Designing a minibinder against a Novosphingobium DUF1311 protein

The target is a DUF1311 domain-containing protein from an unclassified Novosphingobium. The site considered here is a helical surface that mixes aromatic, aliphatic and polar side chains.

The target sequence is: MAASAQFYLDQAAICEKAASVALLDNQRETLMRSHAAWMALANRELKIQAERIKRDHERIQAQQKEPTHV

The starting design is a helical minibinder of 94 residues: SREEKFKKYATTAYIFVNALAAIALAEGDPELEKKVVELRKEFDLSKIREKFLEAAKKGMSVEEAFESFKKDVKKILEKLGNEKFLEIFEEIFS

Here is the predicted structure of the unmutated complex.
Amino acid sequence: MAASAQFYLDQAAICEKAASVALLDNQRETLMRSHAAWMALANRELKIQAERIKRDHERIQAQQKEPTHV
Amino acid sequence: SREEKFKKYATTAYIFVNALAAIALAEGDPELEKKVVELRKEFDLSKIREKFLEAAKKGMSVEEAFESFKKDVKKILEKLGNEKFLEIFEEIFS
């Protein structure tokens, strides 16, 4: 898992926990918005990394049609 | 305790700044992202906690301390000069 994705997931978890423990006043809506934003950032980063891994495997396979032997 | 109450409000204030940062980052605008970096340098948890504990020593209420904090955040955002950032601030801190 990418280090930036893990950081975003950690921030989302903090927001979720803070919202669940009856945090101050009418601040729950802000925590839920923040949680959604952190999750969106994490999911985008995970998707980008997964696509890069797939493209790297496809590129290596296509470029290595036949092993070169000397 | 009174000190613990102020520490909780400082943690909430930090979470609000991080909410502001996350929503701003989700815009995907490189210029705004640079300003988010500047904002986070000014408002790390340690600095926020110091501000709230100083307010406690001055006899301020937690509500007064939080309002002062909101004004400090707005000042920084005005110096950074991004209209979208200020819009997000107003939605979060209203």

All structures and binding changes here come from a computational model, and none has been measured. Each candidate is made from the best design so far, the incumbent, and compared with it. The starting design cannot be placed reliably on the target, so its residues have no assigned contacts.

How does Phe16→Ser + Ala19→Thr, in the binder's first helix, affect binding? Predicted binding is about the same. Trading a ring and a methyl group for two hydroxyl-bearing side chains leaves the placement uncertain, and the starting design stays.

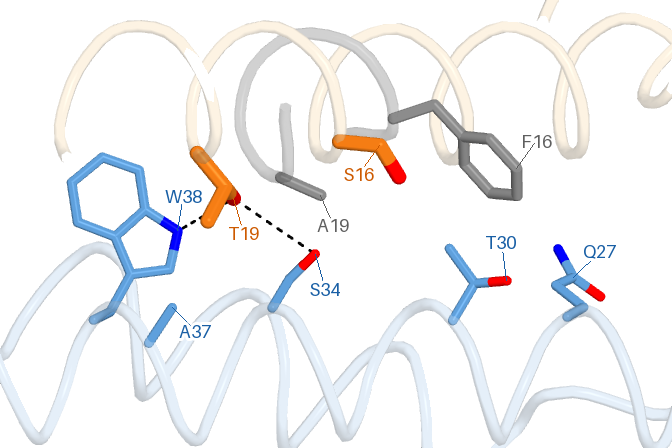
Phe16→Ser + Ala19→Thr near target Gln27, Thr30, Ser34 and Trp38, with old side chains gray, new ones orange and target residues blue. Dashes in these pictures mark polar contacts in a single prediction; the text counts only contacts that most of the models share.

Is Glu91→Asp + Ile92→Tyr, in the binder's fifth helix, a gain in affinity? No, predicted affinity falls. The shorter acid and added ring yield no dependable pose, so contacts cannot explain the loss.

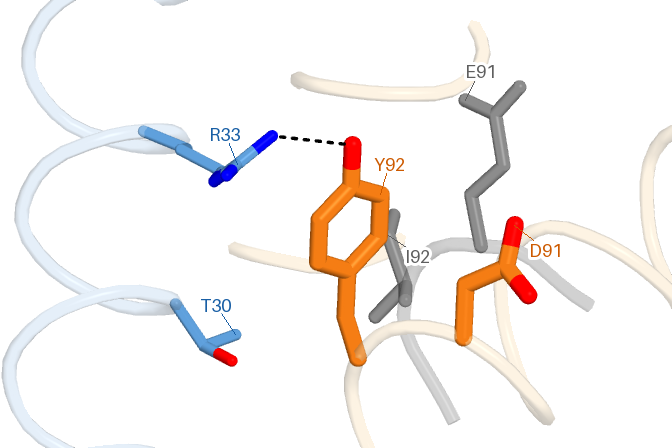
Glu91→Asp + Ile92→Tyr with target Thr30 and Arg33.

Does Ile92→Tyr alone make a tighter or a looser binder? Looser, the model predicts. Placement is still unresolved, but tyrosine is unfavorable in this background even with its neighbor unchanged.

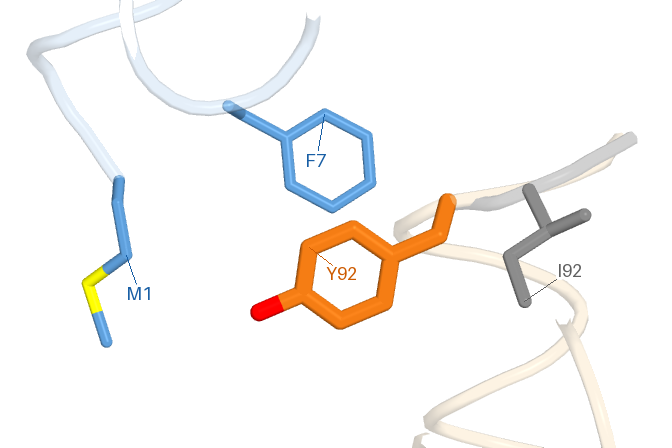
Ile92→Tyr with target Met1 and Phe7, the old binder overlaid on the new pose.

Suppose Phe16→Tyr + Ala26→His + Glu91→Arg is introduced across the first and fifth helices. What happens to binding? It probably weakens. No clear pose emerges, and the charge reversal cannot be separated from the other two mutations.

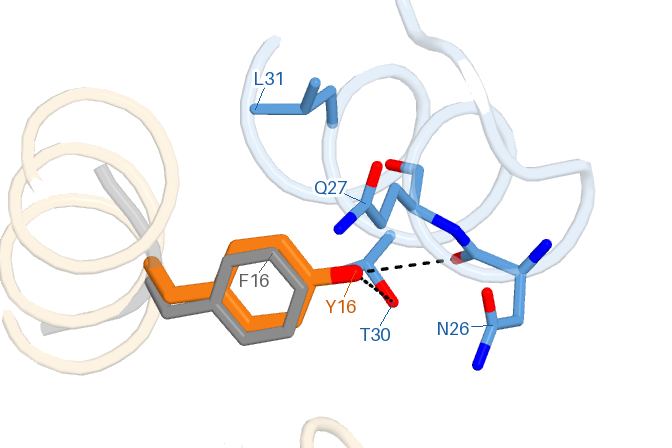
Phe16→Tyr with target Asn26, Gln27, Thr30 and Leu31.

What is the outcome of Phe16→Tyr + Ala22→Gly, both in the first helix? Modelled binding is essentially unchanged. With a hydroxyl added and a methyl removed, the binder still has no settled position.

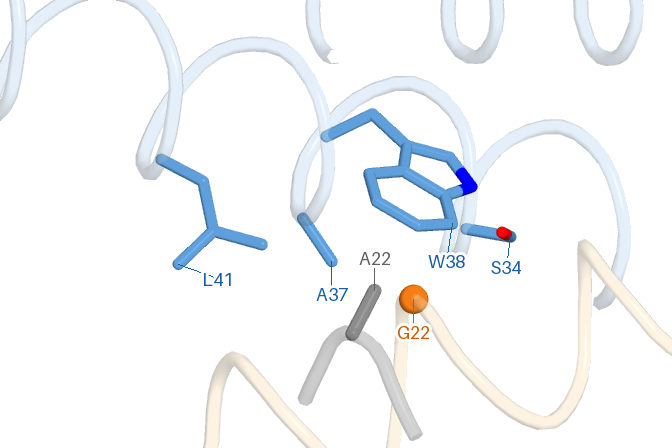
Ala22→Gly with target Ser34, Ala37, Trp38 and Leu41.

Does Glu91→Lys, a lone charge reversal in the fifth helix, raise affinity? No, it lowers computed affinity. The binder may prefer glutamate here, although there is no trustworthy pose to show why.

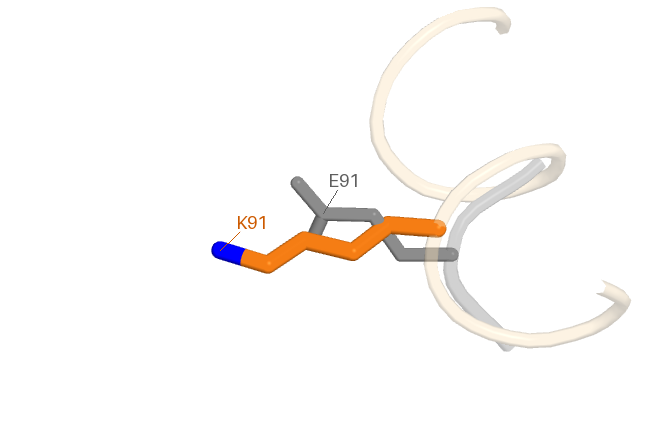
Glu91→Lys, the old binder overlaid on the new pose, with no target residue near enough to draw.

Is the Leu25→Phe + Glu91→Leu candidate, altered in the first and fifth helices, tighter or looser than the incumbent? It is predicted to be looser. These hydrophobic replacements leave the placement in doubt, and the starting design remains the incumbent.

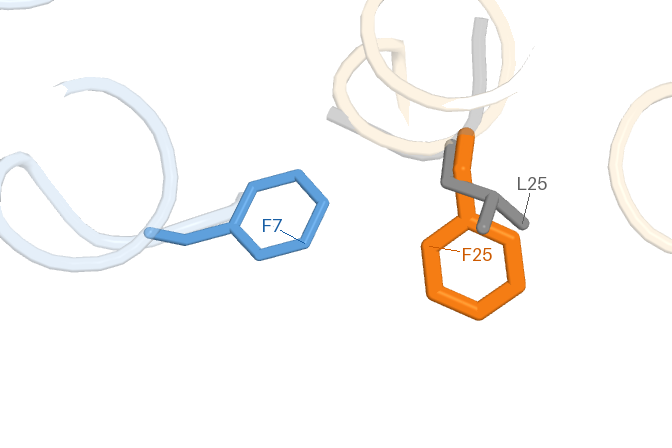
Leu25→Phe with target Phe7, the old binder overlaid on the new pose.

What happens if the first helix receives Ala22→Gly by itself? Binding likely improves, and this candidate becomes the incumbent. The binder now takes a credible pose, with Gly22 just grazing target Ser34, Ala37, Trp38 and Leu41. Glycine usually costs helix stability, but losing the methyl may let the helices approach more closely. Its earlier partner, Phe16→Tyr, apparently cancels that benefit.

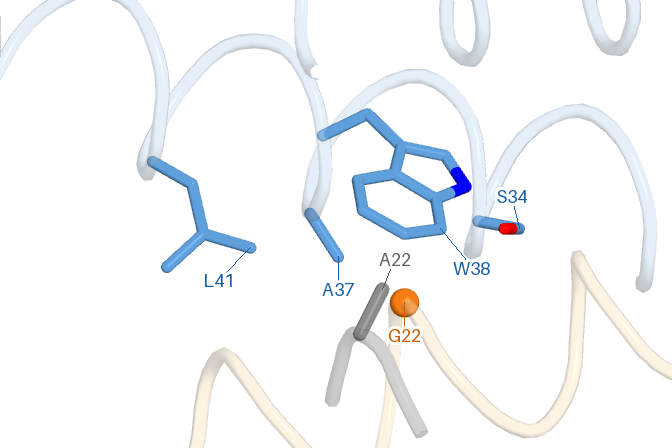
Ala22→Gly with target Ser34, Ala37, Trp38 and Leu41.

Binder Phe16 now rests against target Gln27, Thr30 and Leu31, while binder Ala19 makes a backbone hydrogen bond to target Ser34. How does Phe16→Asn + Ala19→Gln fare? Predicted binding is severely impaired. The pose becomes unreliable, perhaps because the ring's packing is lost, or because glutamine crowds a close approach.

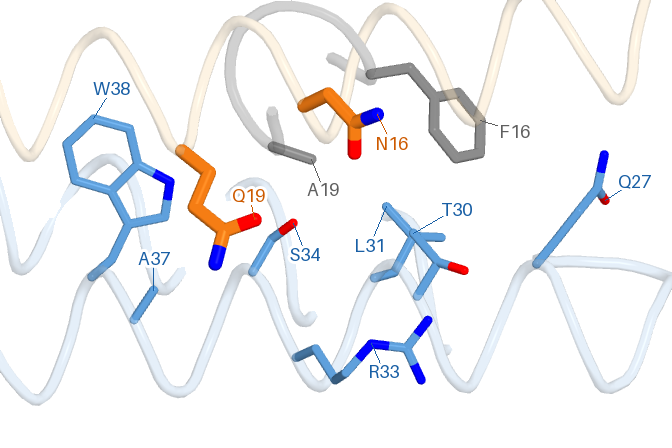
Phe16→Asn + Ala19→Gln with target Gln27, Thr30, Leu31, Ser34 and Trp38.

Arg40, in the binder's second helix, lies against target Phe7. Does Arg40→Met gain affinity? No, expected affinity drops. The placement turns uncertain. Arginine can lay its flat, positive end against an aromatic ring, an interaction that methionine may fail to replace.

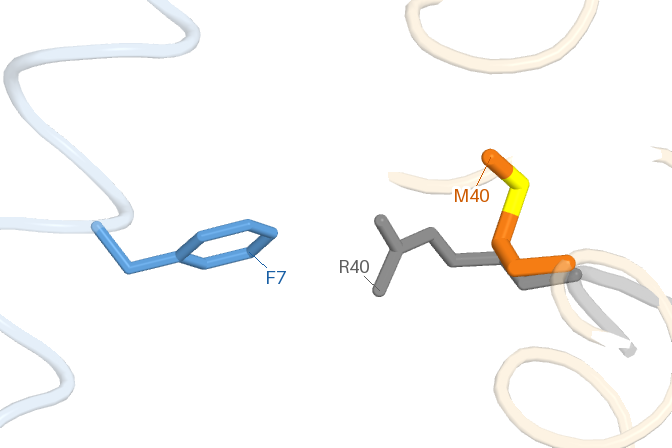
Arg40→Met with target Phe7, the candidate overlaid on the incumbent's pose.

Ile23, in the binder's first helix, contacts target Arg33 and Ser34. Is Ile23→Leu tighter or looser? Looser, by prediction. Merely moving the side chain's branch point unsettles the pose, leaving no contacts to explain the result.

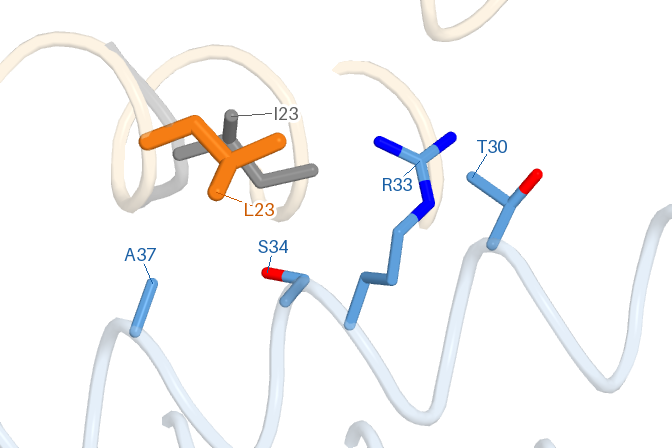
Ile23→Leu with target Thr30, Arg33, Ser34 and Ala37.

Binder Asn18 hydrogen-bonds to target Gln11 and, through its backbone, to target Trp38, while binder Arg40 meets target Phe7. What would Asn18→Asp + Arg40→Lys do? Binding would probably weaken sharply. No reliable pose remains. Burying an acid beside the tryptophan could be costly, as could losing arginine's flat end.

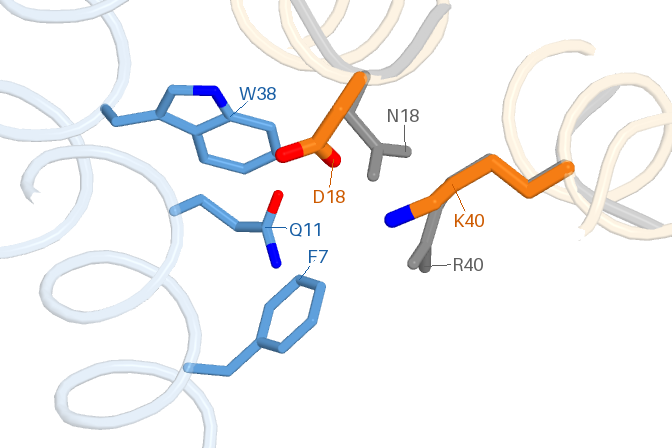
Asn18→Asp + Arg40→Lys with target Phe7, Gln11 and Trp38, the candidate overlaid on the incumbent's pose.

What follows from Asn18→His + Ala26→Tyr, which replaces that same asparagine and a binder alanine touching target Ala37? Computed binding is greatly impaired. The binder can no longer be placed with confidence, and either ring may be too bulky for the space between the helices.

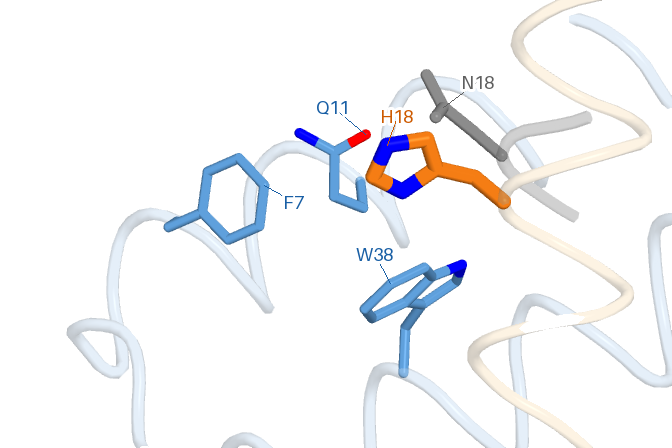
Asn18→His with target Phe7, Gln11 and Trp38.

Binder Ile23 contacts target Arg33 and Ser34, binder Ile92 touches target Thr30, and Val62, in the binder's fourth helix, has no consistent target contact. Does Ile23→Leu + Val62→Ala + Ile92→Tyr raise affinity? Yes, predicted affinity improves greatly, and all three mutations enter the incumbent.

Leu23 keeps the same partners, and Ala62 still makes no lasting contact. Tyr92 packs against target Gln27 and Thr30 and forms a backbone hydrogen bond to Gln27. Elsewhere, binder Asn18 bonds to the backbone of target Gln11, binder Ala21 meets target Trp38, and binder Glu91 gains a backbone hydrogen bond to target Asn26. Binder Ile15 loses target Ile14, and binder Phe16 loses target Gln27 and Thr30.

The binder seems to reseat itself. Leu23 and Tyr92 are each unfavorable in their earlier solo tests, so the gain probably depends on the combination or on the Gly22 background, and no single mutation can claim it.

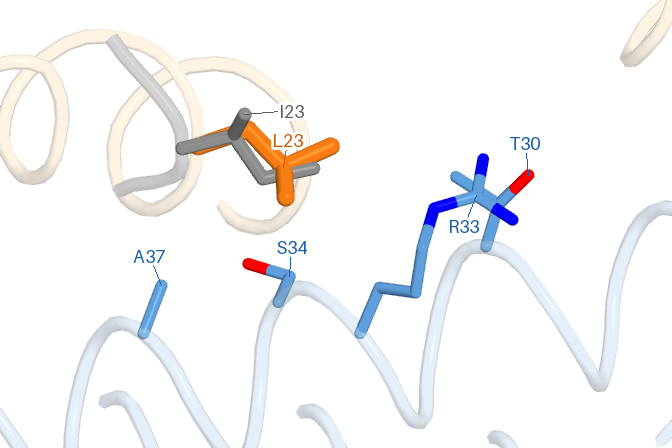
Ile23→Leu with target Thr30, Arg33, Ser34 and Ala37.

With binder Leu23 against target Arg33 and Ser34, and binder Tyr92 against target Gln27 and Thr30, is Leu23→Met + Tyr92→Phe tighter or looser? It is modelled as looser. Both positions keep their contacts and Phe92 adds target Leu31, but binder Asn18 loses its bond to the backbone of target Gln11. That loss, methionine's flexibility or the missing hydroxyl might be responsible.

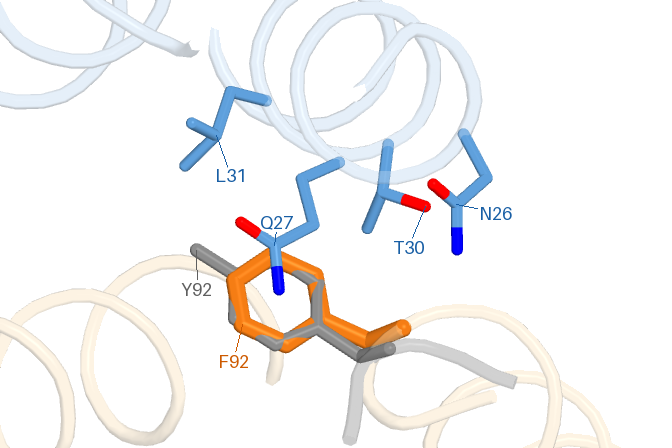
Tyr92→Phe with target Asn26, Gln27, Thr30 and Leu31.

Binder Glu91 and Tyr92 make backbone hydrogen bonds to target Asn26 and Gln27, respectively, and pack against that region. What happens with Glu91→Lys + Tyr92→Ile? Binding probably becomes much weaker. The pose is no longer dependable, suggesting that the glutamate, the ring or both help hold this end in place.

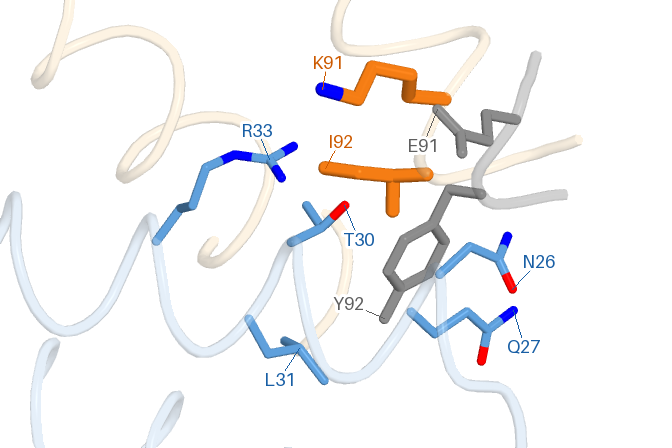
Glu91→Lys + Tyr92→Ile with target Asn26, Gln27, Thr30 and Arg33, the candidate overlaid on the incumbent's pose.

Binder Ile15 touches target Ala18, while binder Asn18 hydrogen-bonds to target Gln11 and Trp38 and leans on the latter. How does Ile15→Val + Asn18→Val affect binding? Predicted binding improves, making this the incumbent. Val15 keeps the contact with target Ala18. Val18 gives up the bond to Gln11, retains the backbone bond to Trp38, and packs against target Gln11, Ile14 and Trp38. A compact hydrophobic side chain plausibly suits this patch better than asparagine, aspartate or histidine, although neither valine is tested alone.

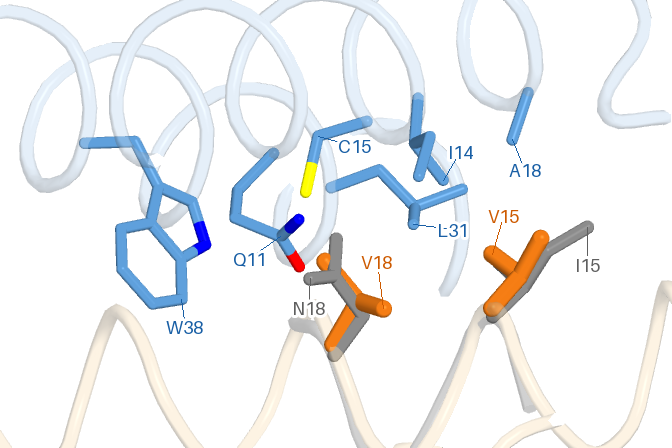
Ile15→Val + Asn18→Val with target Gln11, Ile14, Ala18 and Trp38.

Binder Leu23 meets target Arg33 and Ser34, binder Tyr92 meets target Gln27 and Thr30, and the binder's terminal Ser94 hydrogen-bonds to target Asn26. Is Leu23→Ile + Tyr92→Arg + Ser94→Tyr a gain in affinity? No, predicted affinity falls steeply, and the incumbent stays.

Ile23 adds contact with target Thr30. Arg92 makes a backbone hydrogen bond to that threonine but brings its positive charge near target Arg33, and Tyr94 only brushes target Gln27. Binder positions 91 and 94 both lose their bonds to target Asn26. Repulsion and lost bonds may outweigh the gains elsewhere, which include a salt bridge from binder Glu27 to target Arg33.

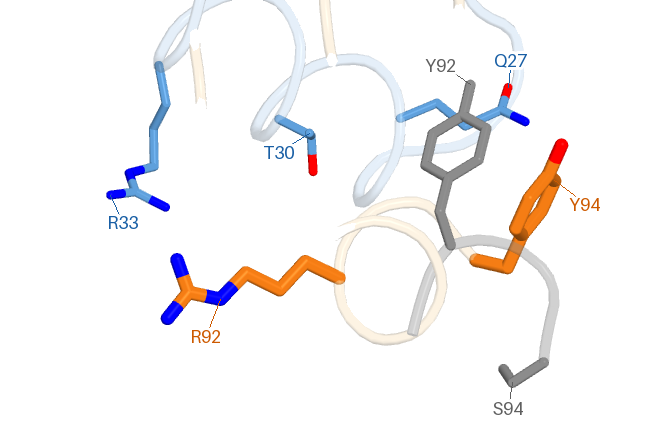
Tyr92→Arg + Ser94→Tyr with target Gln27, Thr30 and Arg33, the old binder overlaid on the new pose.

The best design overall carries Ile15→Val + Asn18→Val + Ala22→Gly + Ile23→Leu + Val62→Ala + Ile92→Tyr. It has a confidently modelled interface and is predicted to bind far better than the starting design.

Its sequence is: SREEKFKKYATTAYVFVVALAGLALAEGDPELEKKVVELRKEFDLSKIREKFLEAAKKGMSAEEAFESFKKDVKKILEKLGNEKFLEIFEEYFS

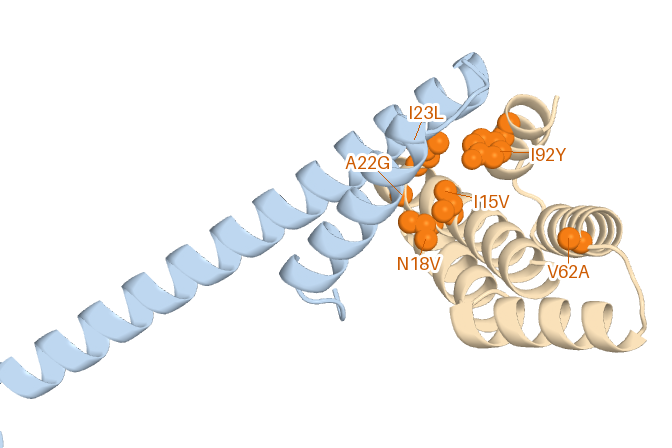
The whole complex, with the target pale blue, the binder pale orange and side chains that differ from the start as orange spheres.

Against this target, the predictions favor a binder whose first helix presents a compact, largely nonpolar face. Val15 meets target Ala18, while binder Val18, Ala21 and Leu25 gather around target Trp38. Binder Ala19 makes a backbone hydrogen bond to target Ser34, and binder Gly22, the only mutation to help on its own, appears to allow a close fit. Binder Leu23 suits target Arg33 and Ser34, though it succeeds only alongside Ala62 and Tyr92.

On either side, the predictions favor binder Arg40 against target Phe7, and binder Glu91, Tyr92 and Ser94 hydrogen-bonding to target Asn26 and Gln27, with the tyrosine also packing against target Thr30. They disfavor replacing binder Arg40 or Glu91. On the less direct evidence of combined mutations, they also disfavor charge or bulk at binder position 18, large side chains at 19 and 26, and a positive charge at 92 beside target Arg33.